A protein surface that mixes hydrocarbon with charged and polar groups poses a chemical problem. A binder gains by shielding the hydrocarbon from water, but pays for every polar group it buries without a partner. We face that problem on a HIT domain-containing protein from Candidatus Roizmanbacteria, using a 70-residue minibinder. The structures and outcomes here are all computed, with no affinity measurements behind them.

The target: MDIFCQINEKLKNQIIHETHNFYLLHDGYPLLESHLLIIPKKHYLSFLELDETKKKEFTQLRTKVEKFMIQNYRKPVCFEHGRILQTIPHAHFHILPTDKSIIKKLLKVTKIIKRPVKQYLYYNEKGKEYYLYPKKTLKPGFLHLSFATELNRPTSGPARAKELSKWLLKVKKNWKLWRRKMGK

The starting binder: SDEERLRERFRELLRAAREKGASREKIRDLVDFYREAARALAKGDTVLFNFLLALSSDSKDFYQHFFLAS

Backbone model:
Amino acid sequence: MDIFCQINEKLKNQIIHETHNFYLLHDGYPLLESHLLIIPKKHYLSFLELDETKKKEFTQLRTKVEKFMIQNYRKPVCFEHGRILQTIPHAHFHILPTDKSIIKKLLKVTKIIKRPVKQYLYYNEKGKEYYLYPKKTLKPGFLHLSFATELNRPTSGPARAKELSKWLLKVKKNWKLWRRKMGK
Amino acid sequence: SDEERLRERFRELLRAAREKGASREKIRDLVDFYREAARALAKGDTVLFNFLLALSSDSKDFYQHFFLAS
């Protein structure tokens, strides 16, 4: 049992939105305001493991969140640690509103894989989708840390957490206003 | 009190980290974690404090974060 299995009990304040099978959560060690996570309520280790019904629901939620970010922040990048390099062993999909790019850095230490079966790093920027696998030993949270460096944010999670309350309040307000405008 | 509870939890985690031979870097990260939690409590930042406290409770996530490379 991990903390993402207990979101309603332990992380309720960070919930932005909830669907049948997912929570939309503000990251607790955020890189930016509106650094959001899509997290399945049931325990899976990766989004590859979802059944087709849940994959459809995830895609619908992801599209909605990306539109929210385009209209209120920036067109986002997305990433996932698929079964490997996870700091919490529970599938969580990162959506981060930045125009910064890390693909050139990633390709120096990872290889592109065509069909992920079990273990992968997922990355999406500017509509380009990558499934990657490490060529060498990398630290847990590698994609998160790579963006921390790119954004000149502390690599220490606790050091980034001090922004959580302020950013969470703004994102909740912006999400509610955006949903009302869209007739939700 | 919440401060006493946090201090007790920190001592438990520090003891466990030393018993498992945690690196100086990991010990420093644990100290920084406690400092941020204590600051959040002192400022009345309940959202941040509750987040940090939830991570530090008897969960596998905290051990994975500080003792295992996950």

This binder, our first lead, has no reliable pose on the target.

## Candidate 1

We begin with binder aspartate 32 to tryptophan, leucine 55 to methionine and glutamine 64 to arginine. The candidate scores far above the start and becomes the current lead.

A pose now emerges. On the binder's second helix, Trp32 rests against target Ala159; on the third, Met55 meets target Ile3 and Tyr29; on the fourth, Arg64 grazes target Gln86 and Thr87. New nonpolar contact may help, though we cannot divide the credit.

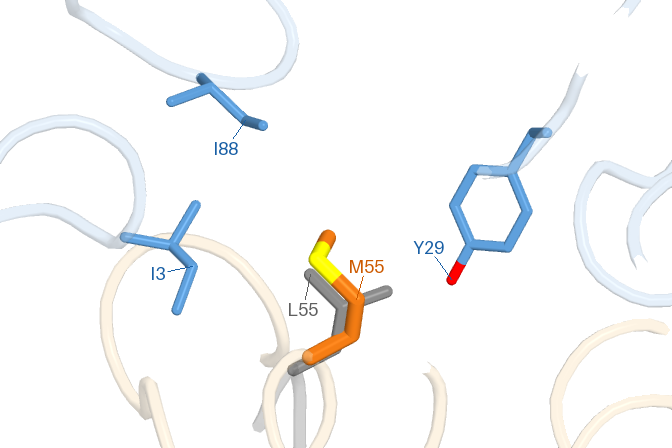
Leucine 55 to methionine near target Ile3, Tyr29 and Ile88, with the old side chain gray, the new one orange and the target blue. Dashes in these pictures mark polar contacts in a single prediction; some don't hold up in repeat predictions, and the text doesn't count them.

## Candidate 2

Next comes phenylalanine 51 to asparagine, which scores far below the current lead.

From the third helix, the ring lies against target Leu11, Gln14, Gly28, Tyr29 and Leu164. With a small polar amide there, no dependable pose remains, suggesting that this largely nonpolar patch anchors the binder.

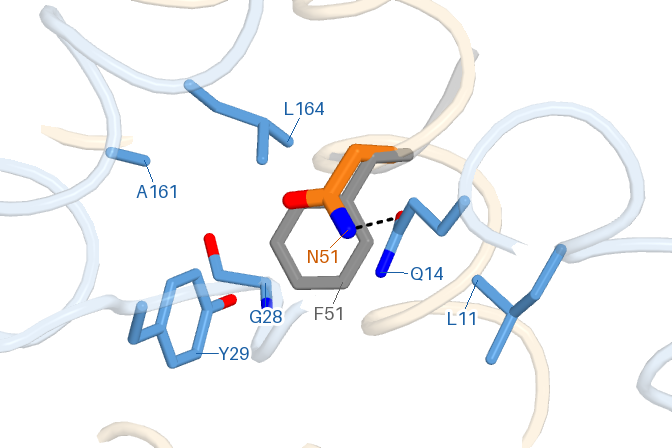
Phenylalanine 51 to asparagine among target Leu11, Gln14, Tyr29 and Leu164.

## Candidate 3

Leucine 48 to tyrosine, phenylalanine 51 to threonine and leucine 52 to lysine together fall far below the current lead.

Binder Leu48 had covered target Ala161 and Leu164, while Leu52 only brushed target Tyr29 and Ala161. The pose is again uncertain. Losing the Phe51 ring could suffice, so we learn little about its neighbors.

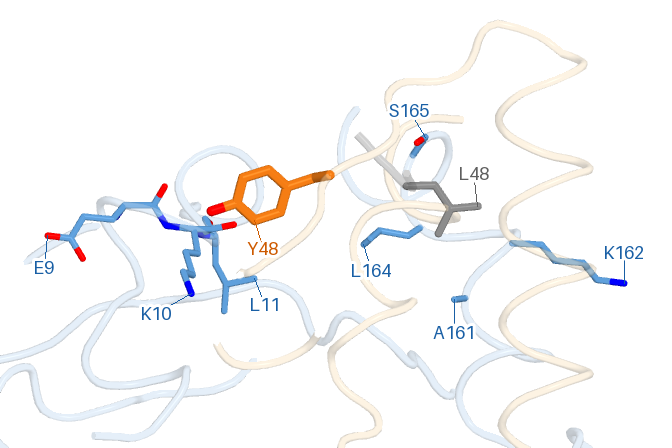
Leucine 48 to tyrosine, laid onto the earlier pose near target Ala161, Lys162 and Leu164.

## Candidate 4

Serine 70 to glutamate, at the binder's C-terminus, scores about level with the current lead, which stays.

Neither residue keeps a lasting contact with the target, so the added charge apparently finds no partner.

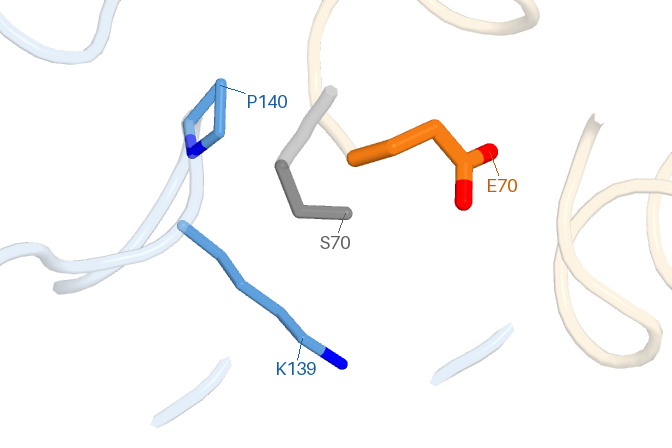
Serine 70 to glutamate, with target Lys139 and Pro140.

## Candidate 5

With glutamate 25 to glutamine and alanine 54 to lysine, the score lands far below the current lead.

The binder no longer settles reliably. Glutamine lacks the charge that paired Glu25 with target Lys139. Binder Ala54 had sat lightly against target Ile3, Lys10 and Leu11, where a long cation might be crowded or repelled. Either substitution could be responsible.

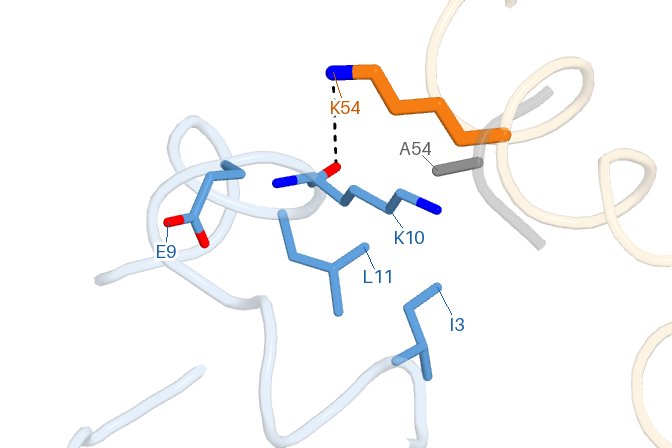
Alanine 54 to lysine beside target Ile3, Glu9, Lys10 and Leu11.

## Candidate 6

Serine 70 to leucine scores above the current lead and replaces it.

The previously unengaged terminus now nestles against target Phe4, Asp27, Tyr29 and Ile88, its backbone hydrogen-bonding to target His94 and His144. Leucine plausibly offers the hydrophobic bulk that serine and glutamate lack. The pose also shifts: binder Trp32 meets target Pro158, and Glu36 forms a salt bridge with target Lys162, although binder Arg39 approaches that same positive charge.

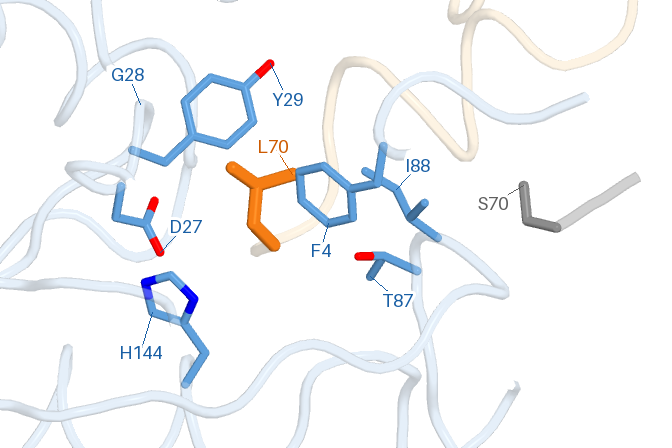
Serine 70 to leucine, with the old binder laid onto the new pose, among target Phe4, Asp27, Tyr29 and Ile88.

## Candidate 7

Here we pair glutamate 36 to tryptophan with phenylalanine 51 to asparagine, and the candidate scores far below the current lead.

The salt bridge to target Lys162 and the aromatic anchor both go, along with any trustworthy pose. Asn51 was damaging alone, so tryptophan's own effect is unknown.

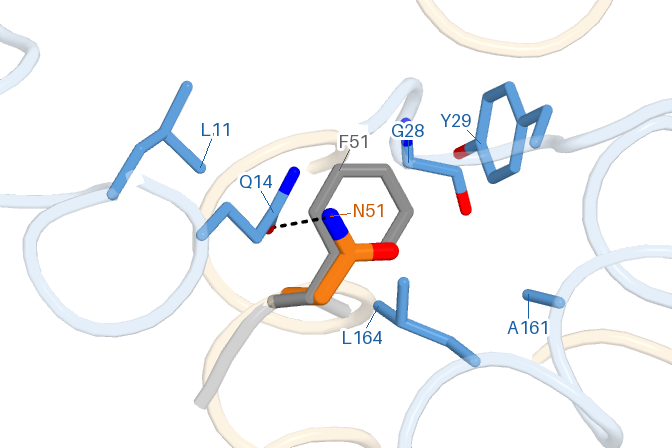
Phenylalanine 51 to asparagine, with target Leu11, Tyr29, Ala161 and Leu164.

## Candidate 8

Leucine 48 to glutamine, phenylalanine 66 to tyrosine and alanine 69 to asparagine leave us below the current lead.

Binder Gln48 still reaches target Ala161 and adds Lys162. Position 66 trades its backbone hydrogen bond to target Tyr29 and its contact with Pro158 for target Ile88. Binder Asn69 skims several target residues, including Thr87 and His144. The added polar groups may shed water without gaining firm partners.

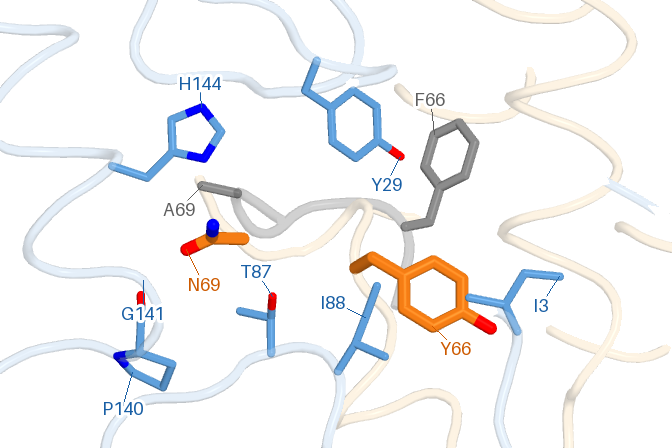
Alanine 69 to asparagine and phenylalanine 66 to tyrosine, near target Tyr29, Thr87, Ile88 and His144.

## Candidate 9

The combination of alanine 54 to arginine and leucine 70 to alanine scores far below the current lead.

Binder Arg54 keeps contact with target Lys10 and hydrogen-bonds to its backbone, but binder Ser57 loses its own bond to that lysine. Ala70 merely grazes target Thr87. Giving up leucine's packing and backbone bonds is a likely cost, though arginine may contribute.

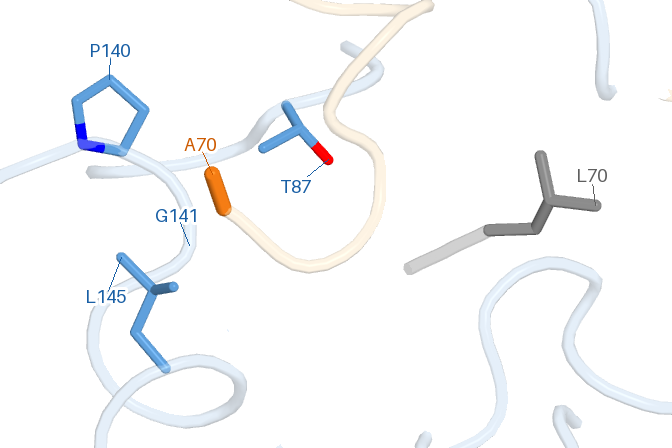
Leucine 70 to alanine, with the old binder laid onto the new pose, near target Thr87, Pro140 and Leu145.

## Candidate 10

Now take leucine 68 to glycine and alanine 69 to glycine. This pair scores above the current lead and is carried forward.

Binder position 68 gives up most of its contact with target Thr87, while Gly69 gains a backbone hydrogen bond to it. Glycine's flexibility may let the tail fit better, even though binder Glu36 loses its salt bridge here.

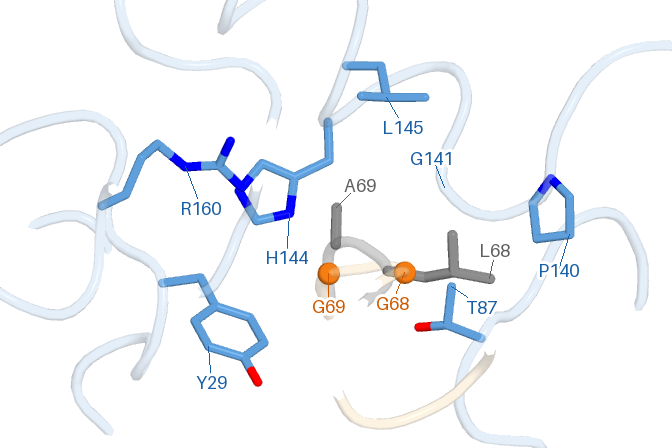
Leucine 68 and alanine 69 to glycine, near target Tyr29, Thr87 and Pro140.

## Candidate 11

Tryptophan 32 to glutamate, together with histidine 65 to threonine, scores below the current lead.

Where tryptophan lay on target Pro158, glutamate only brushes Ser156, Pro158 and Ala159. Binder Thr65 lacks histidine's hydrogen bond to the backbone of target Thr87. The pose shifts too, so the decline may reflect the overall fit.

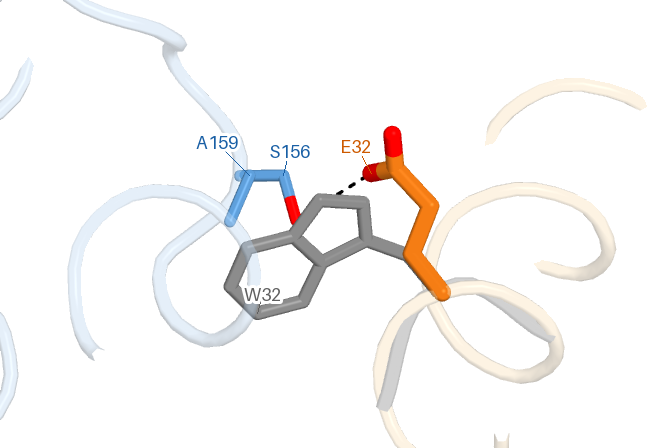
Tryptophan 32 to glutamate, with the old binder laid onto the new pose, beside target Ser156 and Ala159.

## Candidate 12

A single substitution, leucine 52 to serine, drops the score far below the current lead.

Leucine hardly touched target Ala161, and serine makes no stable contact, which scarcely explains so large a fall. But the pose moves, and binder Val47, Phe51 and Phe66 each lose a contact. Perhaps Leu52 supports the binder's own helical packing.

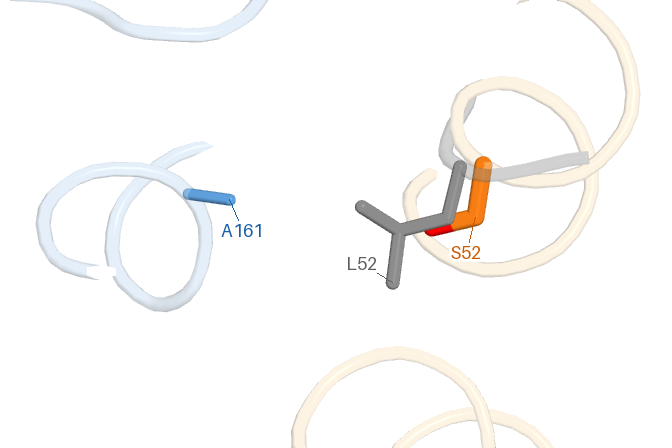
Leucine 52 to serine beside target Ala161.

## Candidate 13

Valine 47 to isoleucine, aspartate 61 to glutamate and histidine 65 to threonine score above the current lead, and we keep all three.

Binder Ile47 leaves target Asn13, retains Leu164 and Ser165, and extends to Leu168 and Leu169, a good match for extra hydrocarbon. Glu61 reaches where the shorter aspartate did not, contacting target Asp2 and Ile3 and hydrogen-bonding to the latter's backbone. Binder Thr65 this time fits against target Tyr29 and Ile88, so its role seems to depend on context.

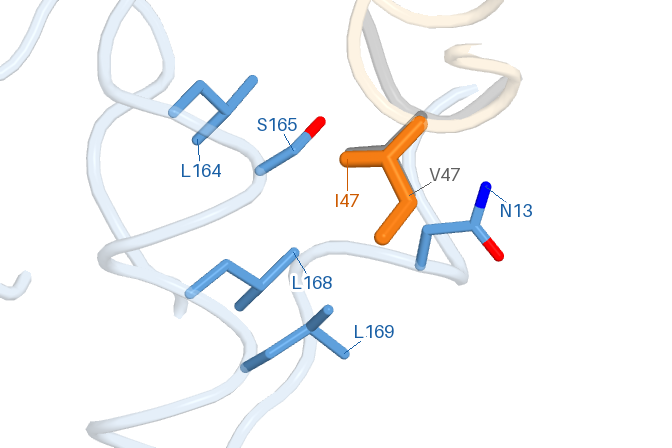
Valine 47 to isoleucine among target Asn13, Leu164, Ser165, Leu168 and Leu169.

## Candidate 14

We try glutamate 36 to valine, arginine 64 to lysine and phenylalanine 66 to isoleucine, and the result scores below the current lead.

Valine touches target Lys162 but cannot form the salt bridge that glutamate had regained. Binder Lys64 loses arginine's packing and hydrogen bond at target Thr87, and Ile66 lets go of target Ser156, Gly157 and Pro158. Any of these losses could matter.

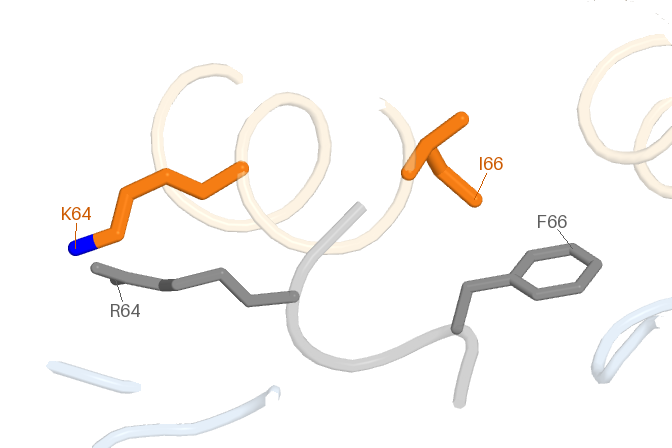
Phenylalanine 66 to isoleucine and arginine 64 to lysine, with the old binder laid onto the new pose and no target residue near enough to draw.

## Candidate 15

Aspartate 29 to leucine and tryptophan 32 to glutamate lift the score above the current lead, giving us a new one.

Binder Glu32 exchanges packing on target Pro158 for a hydrogen bond to Ser156, which it lacked in candidate 11. Position 29 has no persistent target contact either way, though leucine may stabilize the helix or spare Glu32 a neighboring negative charge.

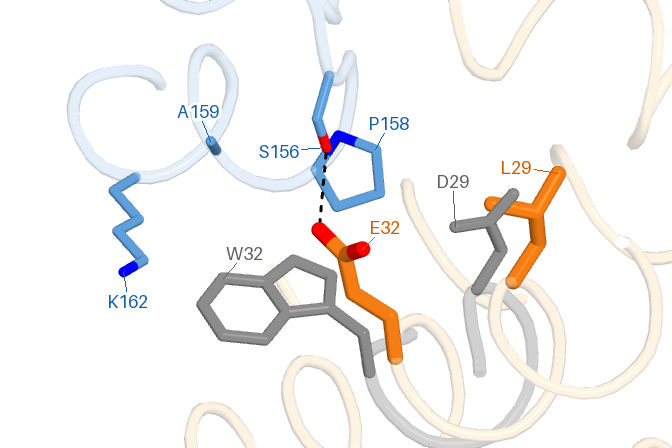
Tryptophan 32 to glutamate and aspartate 29 to leucine, near target Ser156, Pro158 and Lys162.

## Candidate 16

Phenylalanine 33 to tryptophan, phenylalanine 66 to isoleucine and phenylalanine 67 to glutamate score above the current lead and are retained.

Binder Trp33 reaches target Pro158, which phenylalanine did not; aromatic rings often sit well on proline. Ile66, unlike in candidate 14, preserves both the Pro158 contact and the backbone hydrogen bond to target Gly157. Binder Glu67 largely gives up packing around target Leu145 and Thr155. New second-helix contacts with target Ser156, Pro158 and Lys162 may outweigh that loss.

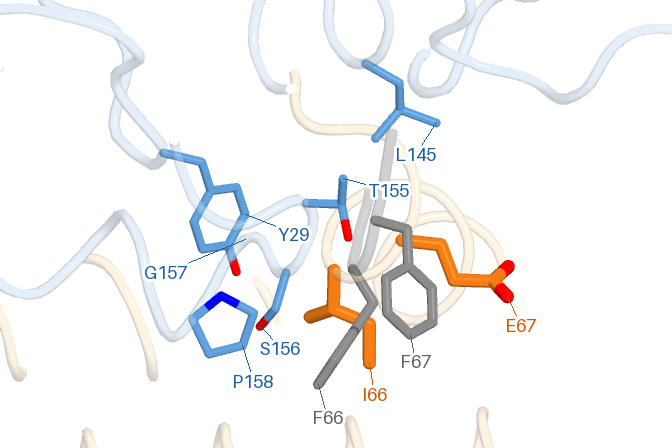
Phenylalanine 66 to isoleucine and phenylalanine 67 to glutamate, near target Leu145, Thr155, Gly157 and Pro158.

## What this target asks for

Candidate 16 is the best overall, scoring far above the start with a confidently predicted interface.

Its sequence: SDEERLRERFRELLRAAREKGASREKIRLLVEWYREAARALAKGDTILFNFLLAMSSDSKEFYRTIEGGL

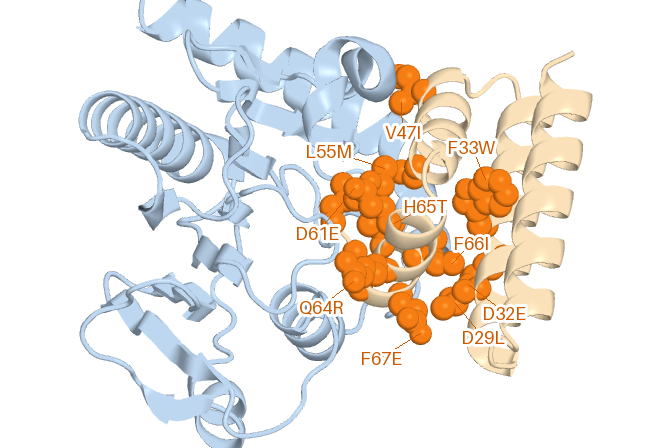
The final complex, with the target pale blue, the binder pale orange and side chains that differ from the start as orange spheres.

The predictions favor two hydrophobic anchors, each tested alone: binder Phe51 against target Leu11, Tyr29 and Leu164, and binder Leu70 against target Phe4, Tyr29 and Leu37. They also favor leucine at 52, despite its modest contact.

Other preferences come from grouped substitutions and are less certain. Binder Ile47, Leu48 and Met55 extend the nonpolar face, while Trp33 and Ile66 cover target Pro158. Glutamates at binder positions 32, 36 and 61 find partners in target Ser156, Lys162 and the Ile3 backbone. Binder Arg64 and Thr65 lie against target Thr87, and glycines at 68 and 69 lead into the terminal anchor.

The predictions argue against small polar residues at 51 or 52, against stripping hydrophobic bulk from 70 and, more tentatively, against long cations at 54. They also favor judging substitutions in context, since Glu32, Thr65 and Ile66 each appear in both a losing and a winning candidate.